Changing a nanobody against CheY

The target was the chemotaxis protein CheY from Thalassospira.

Target sequence: MVSIIDDDESVRSATASLLRSLGYNVRTFSEARSFLDHPERDDTTCIITDIQMPSMTGLELQQVLLAEHSQIPMIFVTGFPNEQSEKVVRRNGAKGFFAKPFQAQELIDCLEDILSRSD

Starting nanobody, numbered sequentially along its chain: QVQLVESGGGLVQAGGSLRLSCAASRRTRNVFSMAWFRQAPGKEREFVAKIRLRSGTTTYGDSVKGRFTISRDKGKNTVYLQMDSLKPEDTAVYYCAASEFITRSNSAELFDYWGQGTQVTVSS

Co-folded model of the target and the binder:
């Protein structure tokens, strides 16, 4: 299950449609809290989250999951990329970071790298 | 821990070619990208080239575009830097780097593992 968290309906819907067309199981959330409170959130194998969201940012979401010792890989997307936030999410264990708009193939390649890795 | 070992450095005349190799430890399963950086004395570390290990997608620094080629042995944990049309300005210690993080940025701070470097000297 890929969990998509983005308060922008257009981005959330387009990303979900792209991934579903490729055979991914996808769940979408407009808020980070809705993801955290979801009863089946542990089915998630990868999170794709926006950084700038109302109430709880993607960075705050990352901190919550880090404090819970979550091992779920995270990919960050943002319309407002900056070097500092990129370094922070990387330091906290993020697997990817992309500026919006991103090419569909960039995201797909990133997911394939993350989901195909095994020990 | 990922361990990176560079080889292939040396002295070469301007206009010549050199091929660098970087071997990664067999425990590189979480590494998504490998790259070459270089550092001349008194200068900051400069991005040279990057390859995504699964896709083979490459990125080059402007100063080496068209002259250098990064490549990977499929099925092995080795990357190469073919350096053609070498200039005295290419003289530097060349470092192999690896990242567990996928991004368009080529900042050295975004790479998790570093080799010890190999000297390349291009004589005029």
């Amino acid at each position: 299950m890929v969990s998509i968290i983005d308060d922008d309906e257009s981005v959330r819907s387009a990303t979900a449609s792209l991934l579903r067309s490729l055979g991914y199981n996808v769940r979408t959330f407009s808020e980070a809290r809705s993801f955290l409170d979801h009863p089946e959130r542990d089915d998630t194998t990868c999170i794709i989250t926006d950084i700038q969201m109302p109430s709880m940012t993607g960075l705050e979401l990352q901190q919550v999951l880090l404090a819970e010792h979550s091992q779920i890989p995270m990919i960050f997307v943002t319309g407002f990329p900056n070097e500092q936030s990129e370094k922070v999410v990387r330091r906290n264990g993020a697997k990817g970071f992309f500026a919006k708009p991103f090419q569909a193939q960039e995201l797909i390649d990133c997911l394939e790298d993350i989901l195909s890795r095994s020990d | 821990q990922v361990q990176l070992v560079e080889s292939g450095g040396g002295l070469v005349q301007a206009g010549g070619s050199l091929r660098l190799s970087c071997a990664a430890s067999r425990r590189t399963r979480n590494v998504f990208s490998m790259a070459w950086f270089r550092q001349a004395p008194g200068k900051e570390r400069e991005f040279v080239a990057k390859i995504r290990l699964r896709s083979g997608t490459t990125t080059y620094g402007d100063s080496v575009k068209g002259r250098f080629t990064i490549s990977r042995d499929k099925g092995k944990n080795t990357v190469y830097l073919q350096m053609d049309s070498l200039k005295p300005e290419d003289t530097a210690v060349y470092y192999c780097a690896a990242s567990e993080f996928i991004t368009r940025s080529n900042s050295a701070e975004l790479f998790d593992y570093w080799g010890q470097g190999t000297q390349v000297t291009v004589s005029s």

Nothing here was measured: all structures and binding effects were predicted by computation.

Round 1, R54K+E100L+E109Y, was predicted to impair binding severely. In the starting binder, Arg54 formed a salt bridge with target Glu112, and Glu109 with target Lys87. Tyrosine could not supply the latter charge pair, but the variant had no reliable pose to show what mattered.

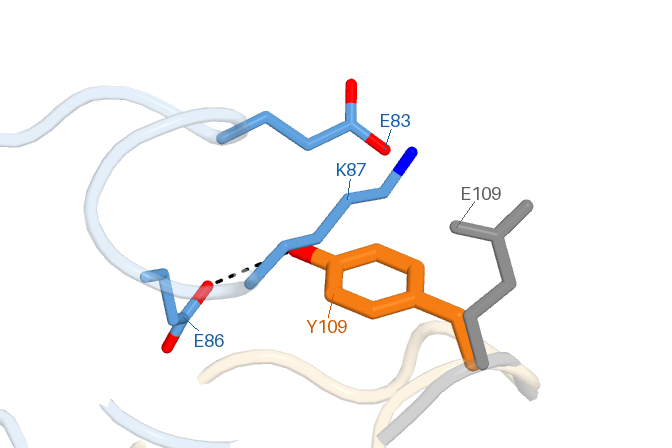
E109Y is shown near target Glu83, Glu86 and Lys87, with the old side chain gray, the new one orange and target residues blue. Each close-up shows one of several predicted models, with close polar atoms joined by dashes; the text follows the consensus of the predictions, so the two can differ.

Round 2 tried F32A+R54F+E100D+F101V, again on the starting design, and was computed to be strongly unfavorable. Binder Phe32 had rested against target Lys95, Asp113, Ile114 and Arg117, and binder Phe101 against target Glu86, Arg90 and Ala94 through Phe97. Removing these rings and the arginine's charge may have cost too much, though the new placement was uncertain.

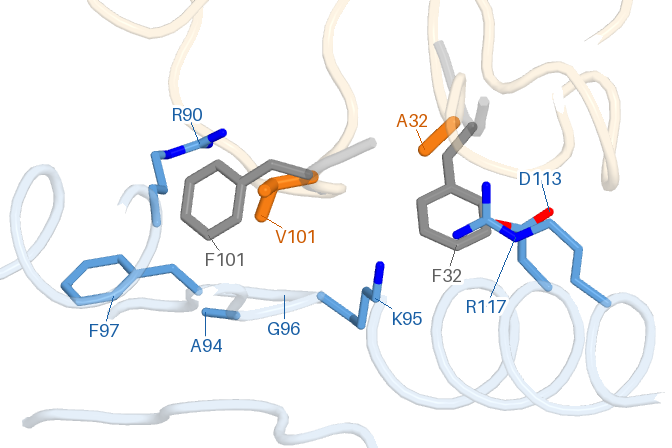
F101V and F32A are shown with target Arg90, Lys95, Phe97, Asp113 and Arg117.

In round 3, F32N+I102Y+R104H+S105Y was predicted to improve binding. Binder Tyr102 kept isoleucine's backbone hydrogen bonds to target Lys95 and Phe97, while adding packing against target Asp109 and a hydrogen bond to Asp113. Binder Ser105 had only grazed the target, whereas tyrosine lay along target Pro81, Asn82, Glu83 and Glu86, bonding to the backbone of the first two. A ring tipped with a hydroxyl plausibly suited both polar patches.

Binder His104 exchanged arginine's salt bridge to target Glu106 for packing against target Phe97 and Ala99 and a backbone bond to Glu86. Binder Arg52 switched from target Asp113 to Glu106, and binder Asn32 gave up the former ring's packing. No change could be credited alone, and all were carried forward in the best design so far.

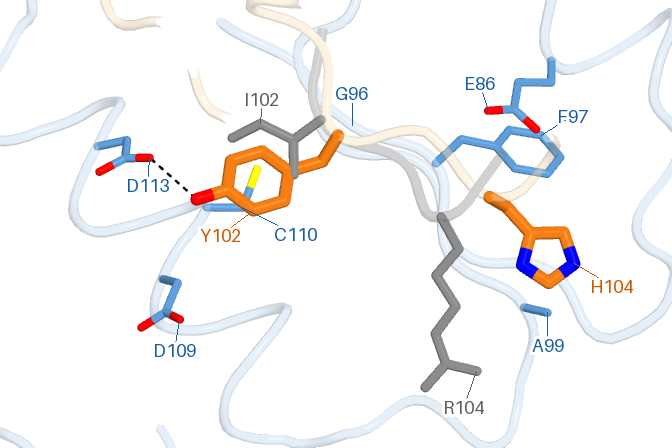
I102Y and R104H are shown with target Glu86, Phe97, Ala99, Asp109 and Asp113.

Round 4, R54K+F101P+Y105F, was computed to be unfavorable. The binder's salt bridge from position 54 to target Asp113 disappeared, and its Pro101 made no lasting contact. In a different pose, binder Phe105 occupied the patch vacated by Phe101, suggesting that this surface favored an aromatic ring.

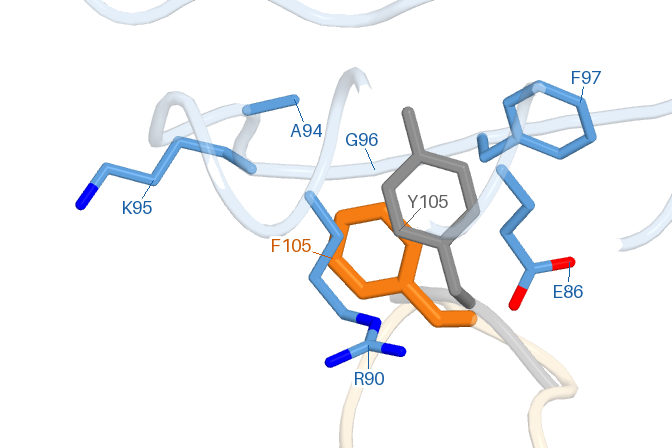
Y105F is shown by target Glu86, Arg90 and Phe97, with the old binder overlaid on the new pose.

A large impairment of binding was predicted for N30F+Y102E+T103K in round 5. Binder Glu102 retained the backbone bonds but lost tyrosine's contacts with target Asp109 and Asp113, perhaps through repulsion between acids. Binder Ser55 and Thr57 also lost their hydrogen bonds to target Glu106.

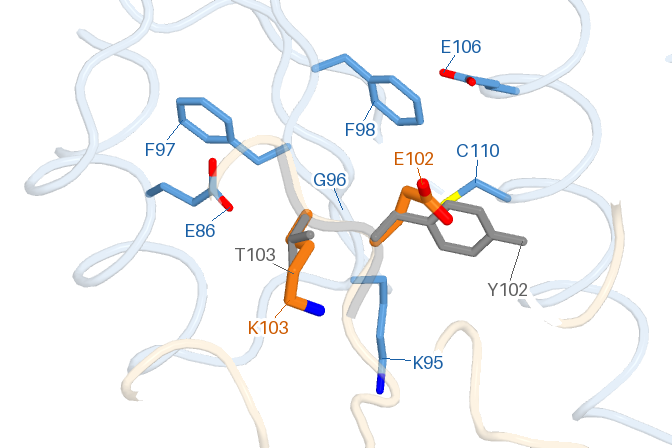
Y102E and T103K are shown with target Glu86, Lys95, Phe97, Phe98 and Cys110.

Round 6 brought F101Y+Y105N+E109S+F111L, computed to be highly unfavorable. Binder Tyr101 added a hydrogen bond to target Glu86. However, binder Asn105 no longer covered the target's Pro81 loop, and binder Ser109 lost the salt bridges to target Lys87 and Arg91. These losses probably outweighed the gain.

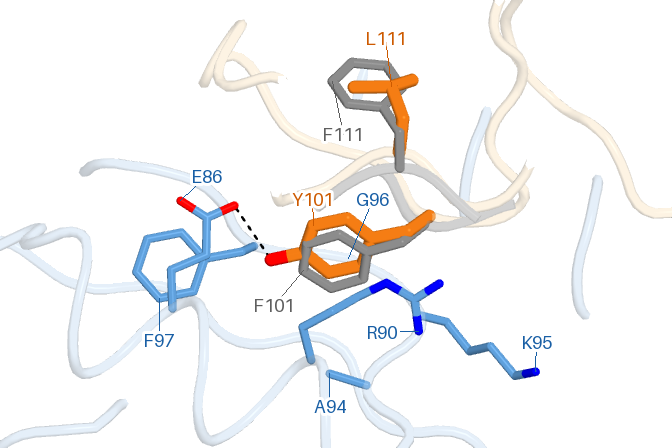
F101Y and F111L are shown with target Glu86, Arg90 and Ala94 through Phe97.

R54N+H104M+Y105T, in round 7, was predicted to impair binding greatly. Binder Met104 touched more of the target than histidine had, adding Pro81 and Phe98. Yet binder Thr105 lost hold of target Pro81 and Asn82, and binder Asn54 offered target Asp113 a hydrogen bond in place of a salt bridge. The extra packing apparently could not compensate.

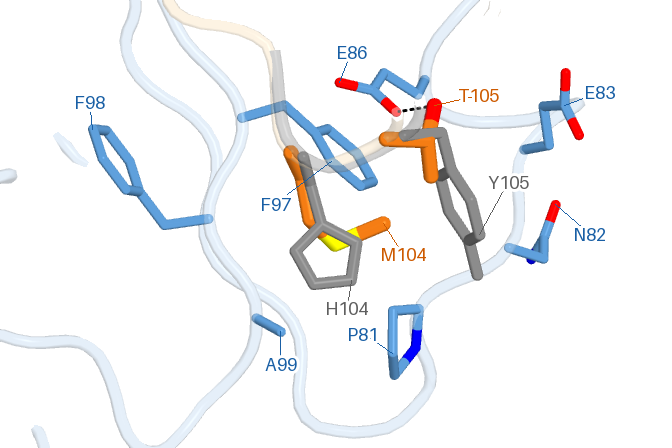
H104M and Y105T are shown with target Pro81, Asn82, Glu86 and Phe97 through Ala99.

Round 8, Y105F+E109L+L110I, was computed to be very unfavorable. It removed the binder hydroxyl facing the target's Pro81 loop and the charge paired with target Lys87 and Arg91, and reshaped a side chain lying against target Arg90. With no dependable pose, the cause stayed unresolved.

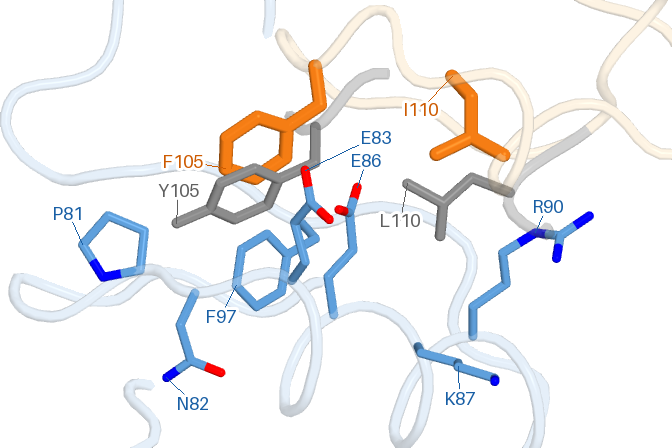
Y105F and L110I are shown with target Pro81, Asn82, Glu86, Lys87 and Arg90.

In round 9, R54K+T57K+E100Y+Y102M was predicted to impair binding sharply. Binder Arg54 and Tyr102 had both engaged target Asp109 and Asp113, while binder Thr57 bonded to target Glu106. The fit to this acidic helix may have been disrupted, but the variant could not be placed with confidence.

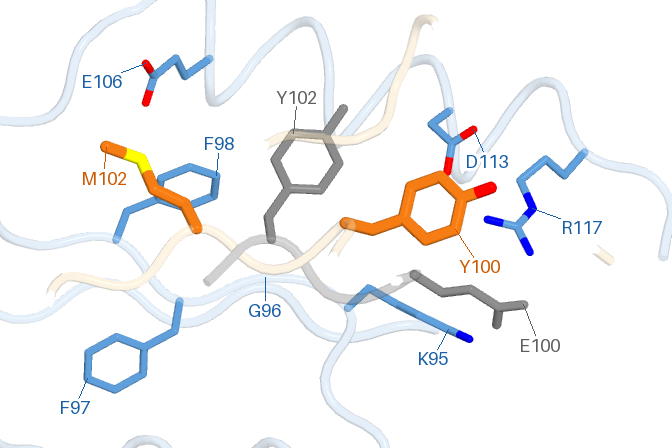
Y102M and E100Y are shown with target Lys95, Phe97, Phe98, Glu106 and Asp113.

For round 10, N30L+F101G+Y105G+S107E, the computed effect was unfavorable. The glycines stripped away the binder's ring packing at positions 101 and 105. Its Glu107 also put a negative charge beside target Glu83, where serine had made a hydrogen bond. The contacts did not explain why such losses cost less than some subtler changes.

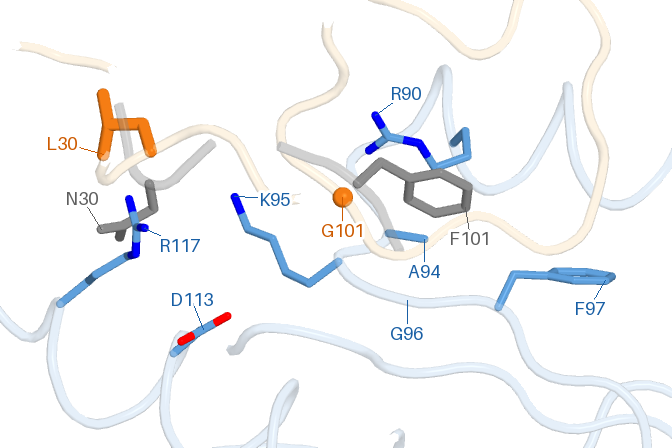
F101G and N30L are shown with target Arg90, Lys95, Phe97 and Arg117.

Round 11 applied N30G+F101Y+T103S to the round 3 design and was predicted to improve binding. Binder Tyr101 preserved most of phenylalanine's packing and added a hydrogen bond to target Glu86. Binder Gly30 let go of target Arg117, while binder Ser103, like threonine, only brushed the target. The new bond was a plausible contributor, although it was never tested alone and had not rescued round 6. This became the best design so far.

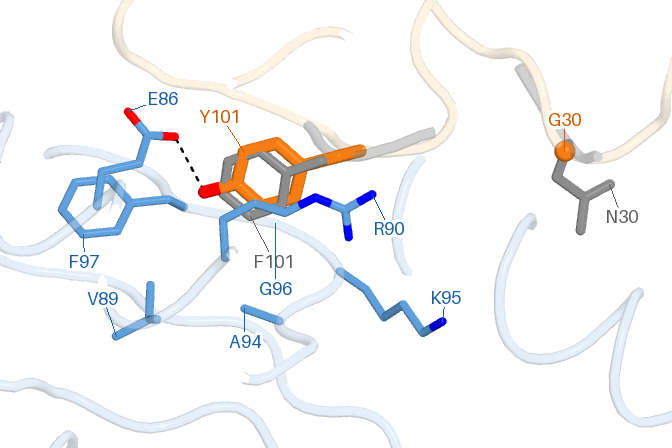
F101Y and N30G are shown with target Glu86, Val89, Arg90 and Ala94 through Phe97.

Round 12, Y101S+Y102F+Y105Q+D112Y, was computed to be strongly unfavorable. It replaced the binder's central tyrosines and the aspartate paired with target Arg90. Packing and polar bonds probably both suffered, though no trustworthy pose emerged.

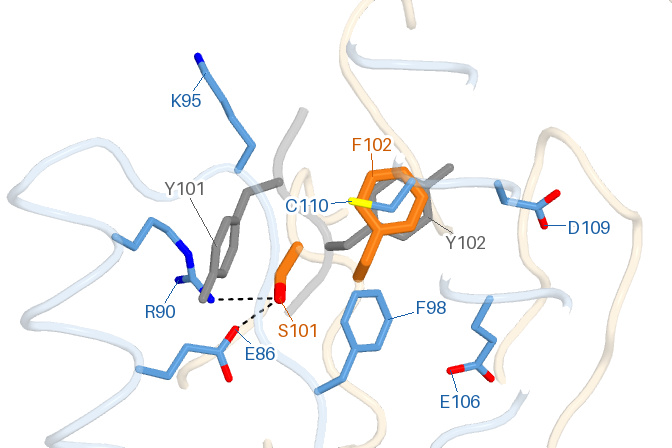
Y102F and Y101S are shown with target Glu86, Arg90, Phe98, Asp109 and Cys110.

Binding was predicted to be greatly impaired by Y102F+S103N+S107P+L110S in round 13. Binder Phe102 packed as tyrosine had but, lacking the hydroxyl, lost the hydrogen bond to target Asp113. Binder Pro107 lost the bond to target Glu83, and binder Ser110 the packing against target Glu86, Lys87 and Arg90. Salt bridges to target Asp113 and Arg91 also vanished, so the hydroxyl alone could not be blamed.

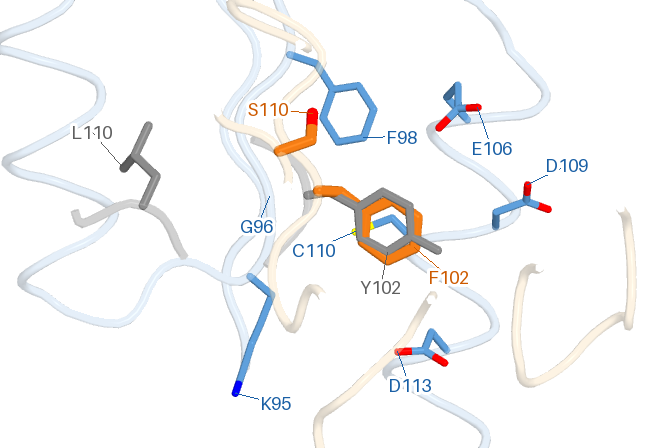
Y102F and L110S are shown with target Phe98, Asp109, Cys110 and Asp113.

In round 14, E100D+Y105H+L110H was computed to be highly unfavorable. Histidine may have lacked the reach of binder Tyr105 toward target Pro81 and Asn82, and the nonpolar surface that binder Leu110 offered target Lys87 and Arg90. The modelled placement was too uncertain to confirm either idea.

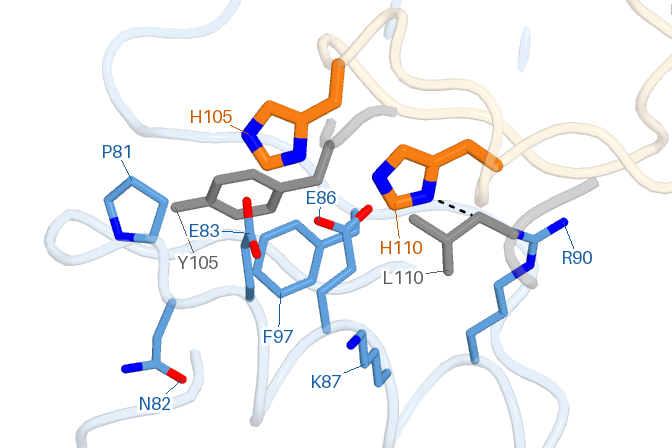
Y105H and L110H are shown with target Pro81, Asn82, Glu86, Lys87 and Arg90.

Round 15, R52S+S55I+Y101W, was predicted to impair binding severely. Binder Arg52 and Ser55 had held target Glu106 by a salt bridge and a hydrogen bond, which their replacements could not reproduce. Tryptophan might also have been too bulky beside target Glu86 and Arg90, but there was no reliable structure to check.

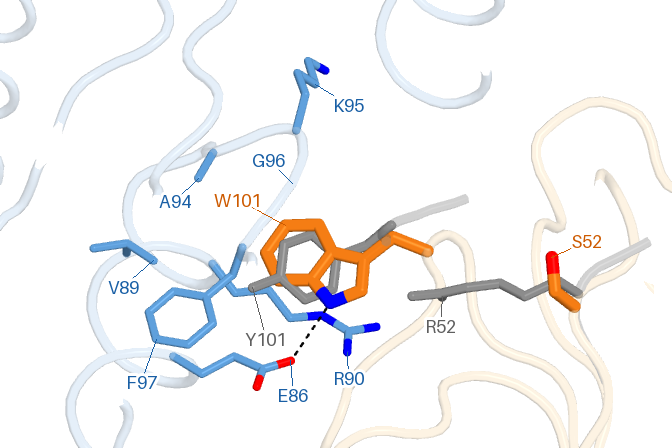
Y101W and R52S are shown with target Glu86, Val89, Arg90 and Ala94 through Phe97.

The best design overall came from round 11 and carried N30G+F32N+F101Y+I102Y+T103S+R104H+S105Y.

Its sequence: QVQLVESGGGLVQAGGSLRLSCAASRRTRGVNSMAWFRQAPGKEREFVAKIRLRSGTTTYGDSVKGRFTISRDKGKNTVYLQMDSLKPEDTAVYYCAASEYYSHYNSAELFDYWGQGTQVTVSS

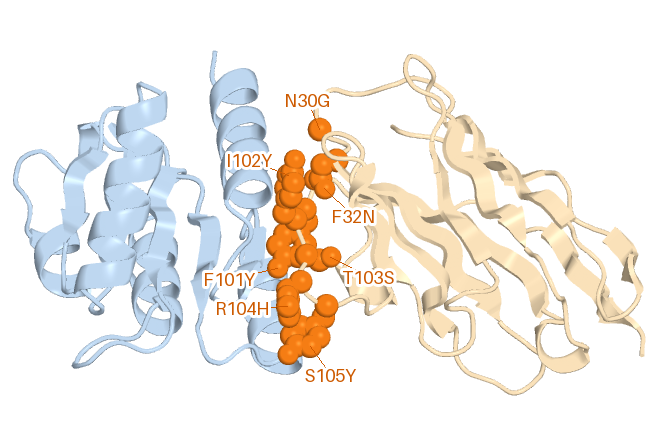
The whole complex is shown with the target pale blue, the binder pale orange and side chains differing from the start as orange spheres.

The predictions favored a binder whose CDR3 loop combined aromatic packing with hydrogen bonding. That meant tyrosine at 101 against target Glu86 and Arg90, at 102 reaching target Asp113 while its backbone paired with target Lys95 and Phe97, and at 105 against target Pro81 and Asn82. Binder His104 covered target Phe97 and Ala99, and binder Leu110 lay against the helix bearing target Arg90.

Around this core, they favored complementary charges and polar groups: binder Arg52, Ser55 and Thr57 at target Glu106, binder Arg54 at target Asp109, Glu112 and Asp113, binder Ser107 at target Glu83, and binder Glu109 and Asp112 facing the target's basic Lys87, Arg90 and Arg91. Although changes were only tested in combination, the predictions argued against shrinking the central rings, dropping their hydroxyls, removing charge partners or placing acids beside the target's own.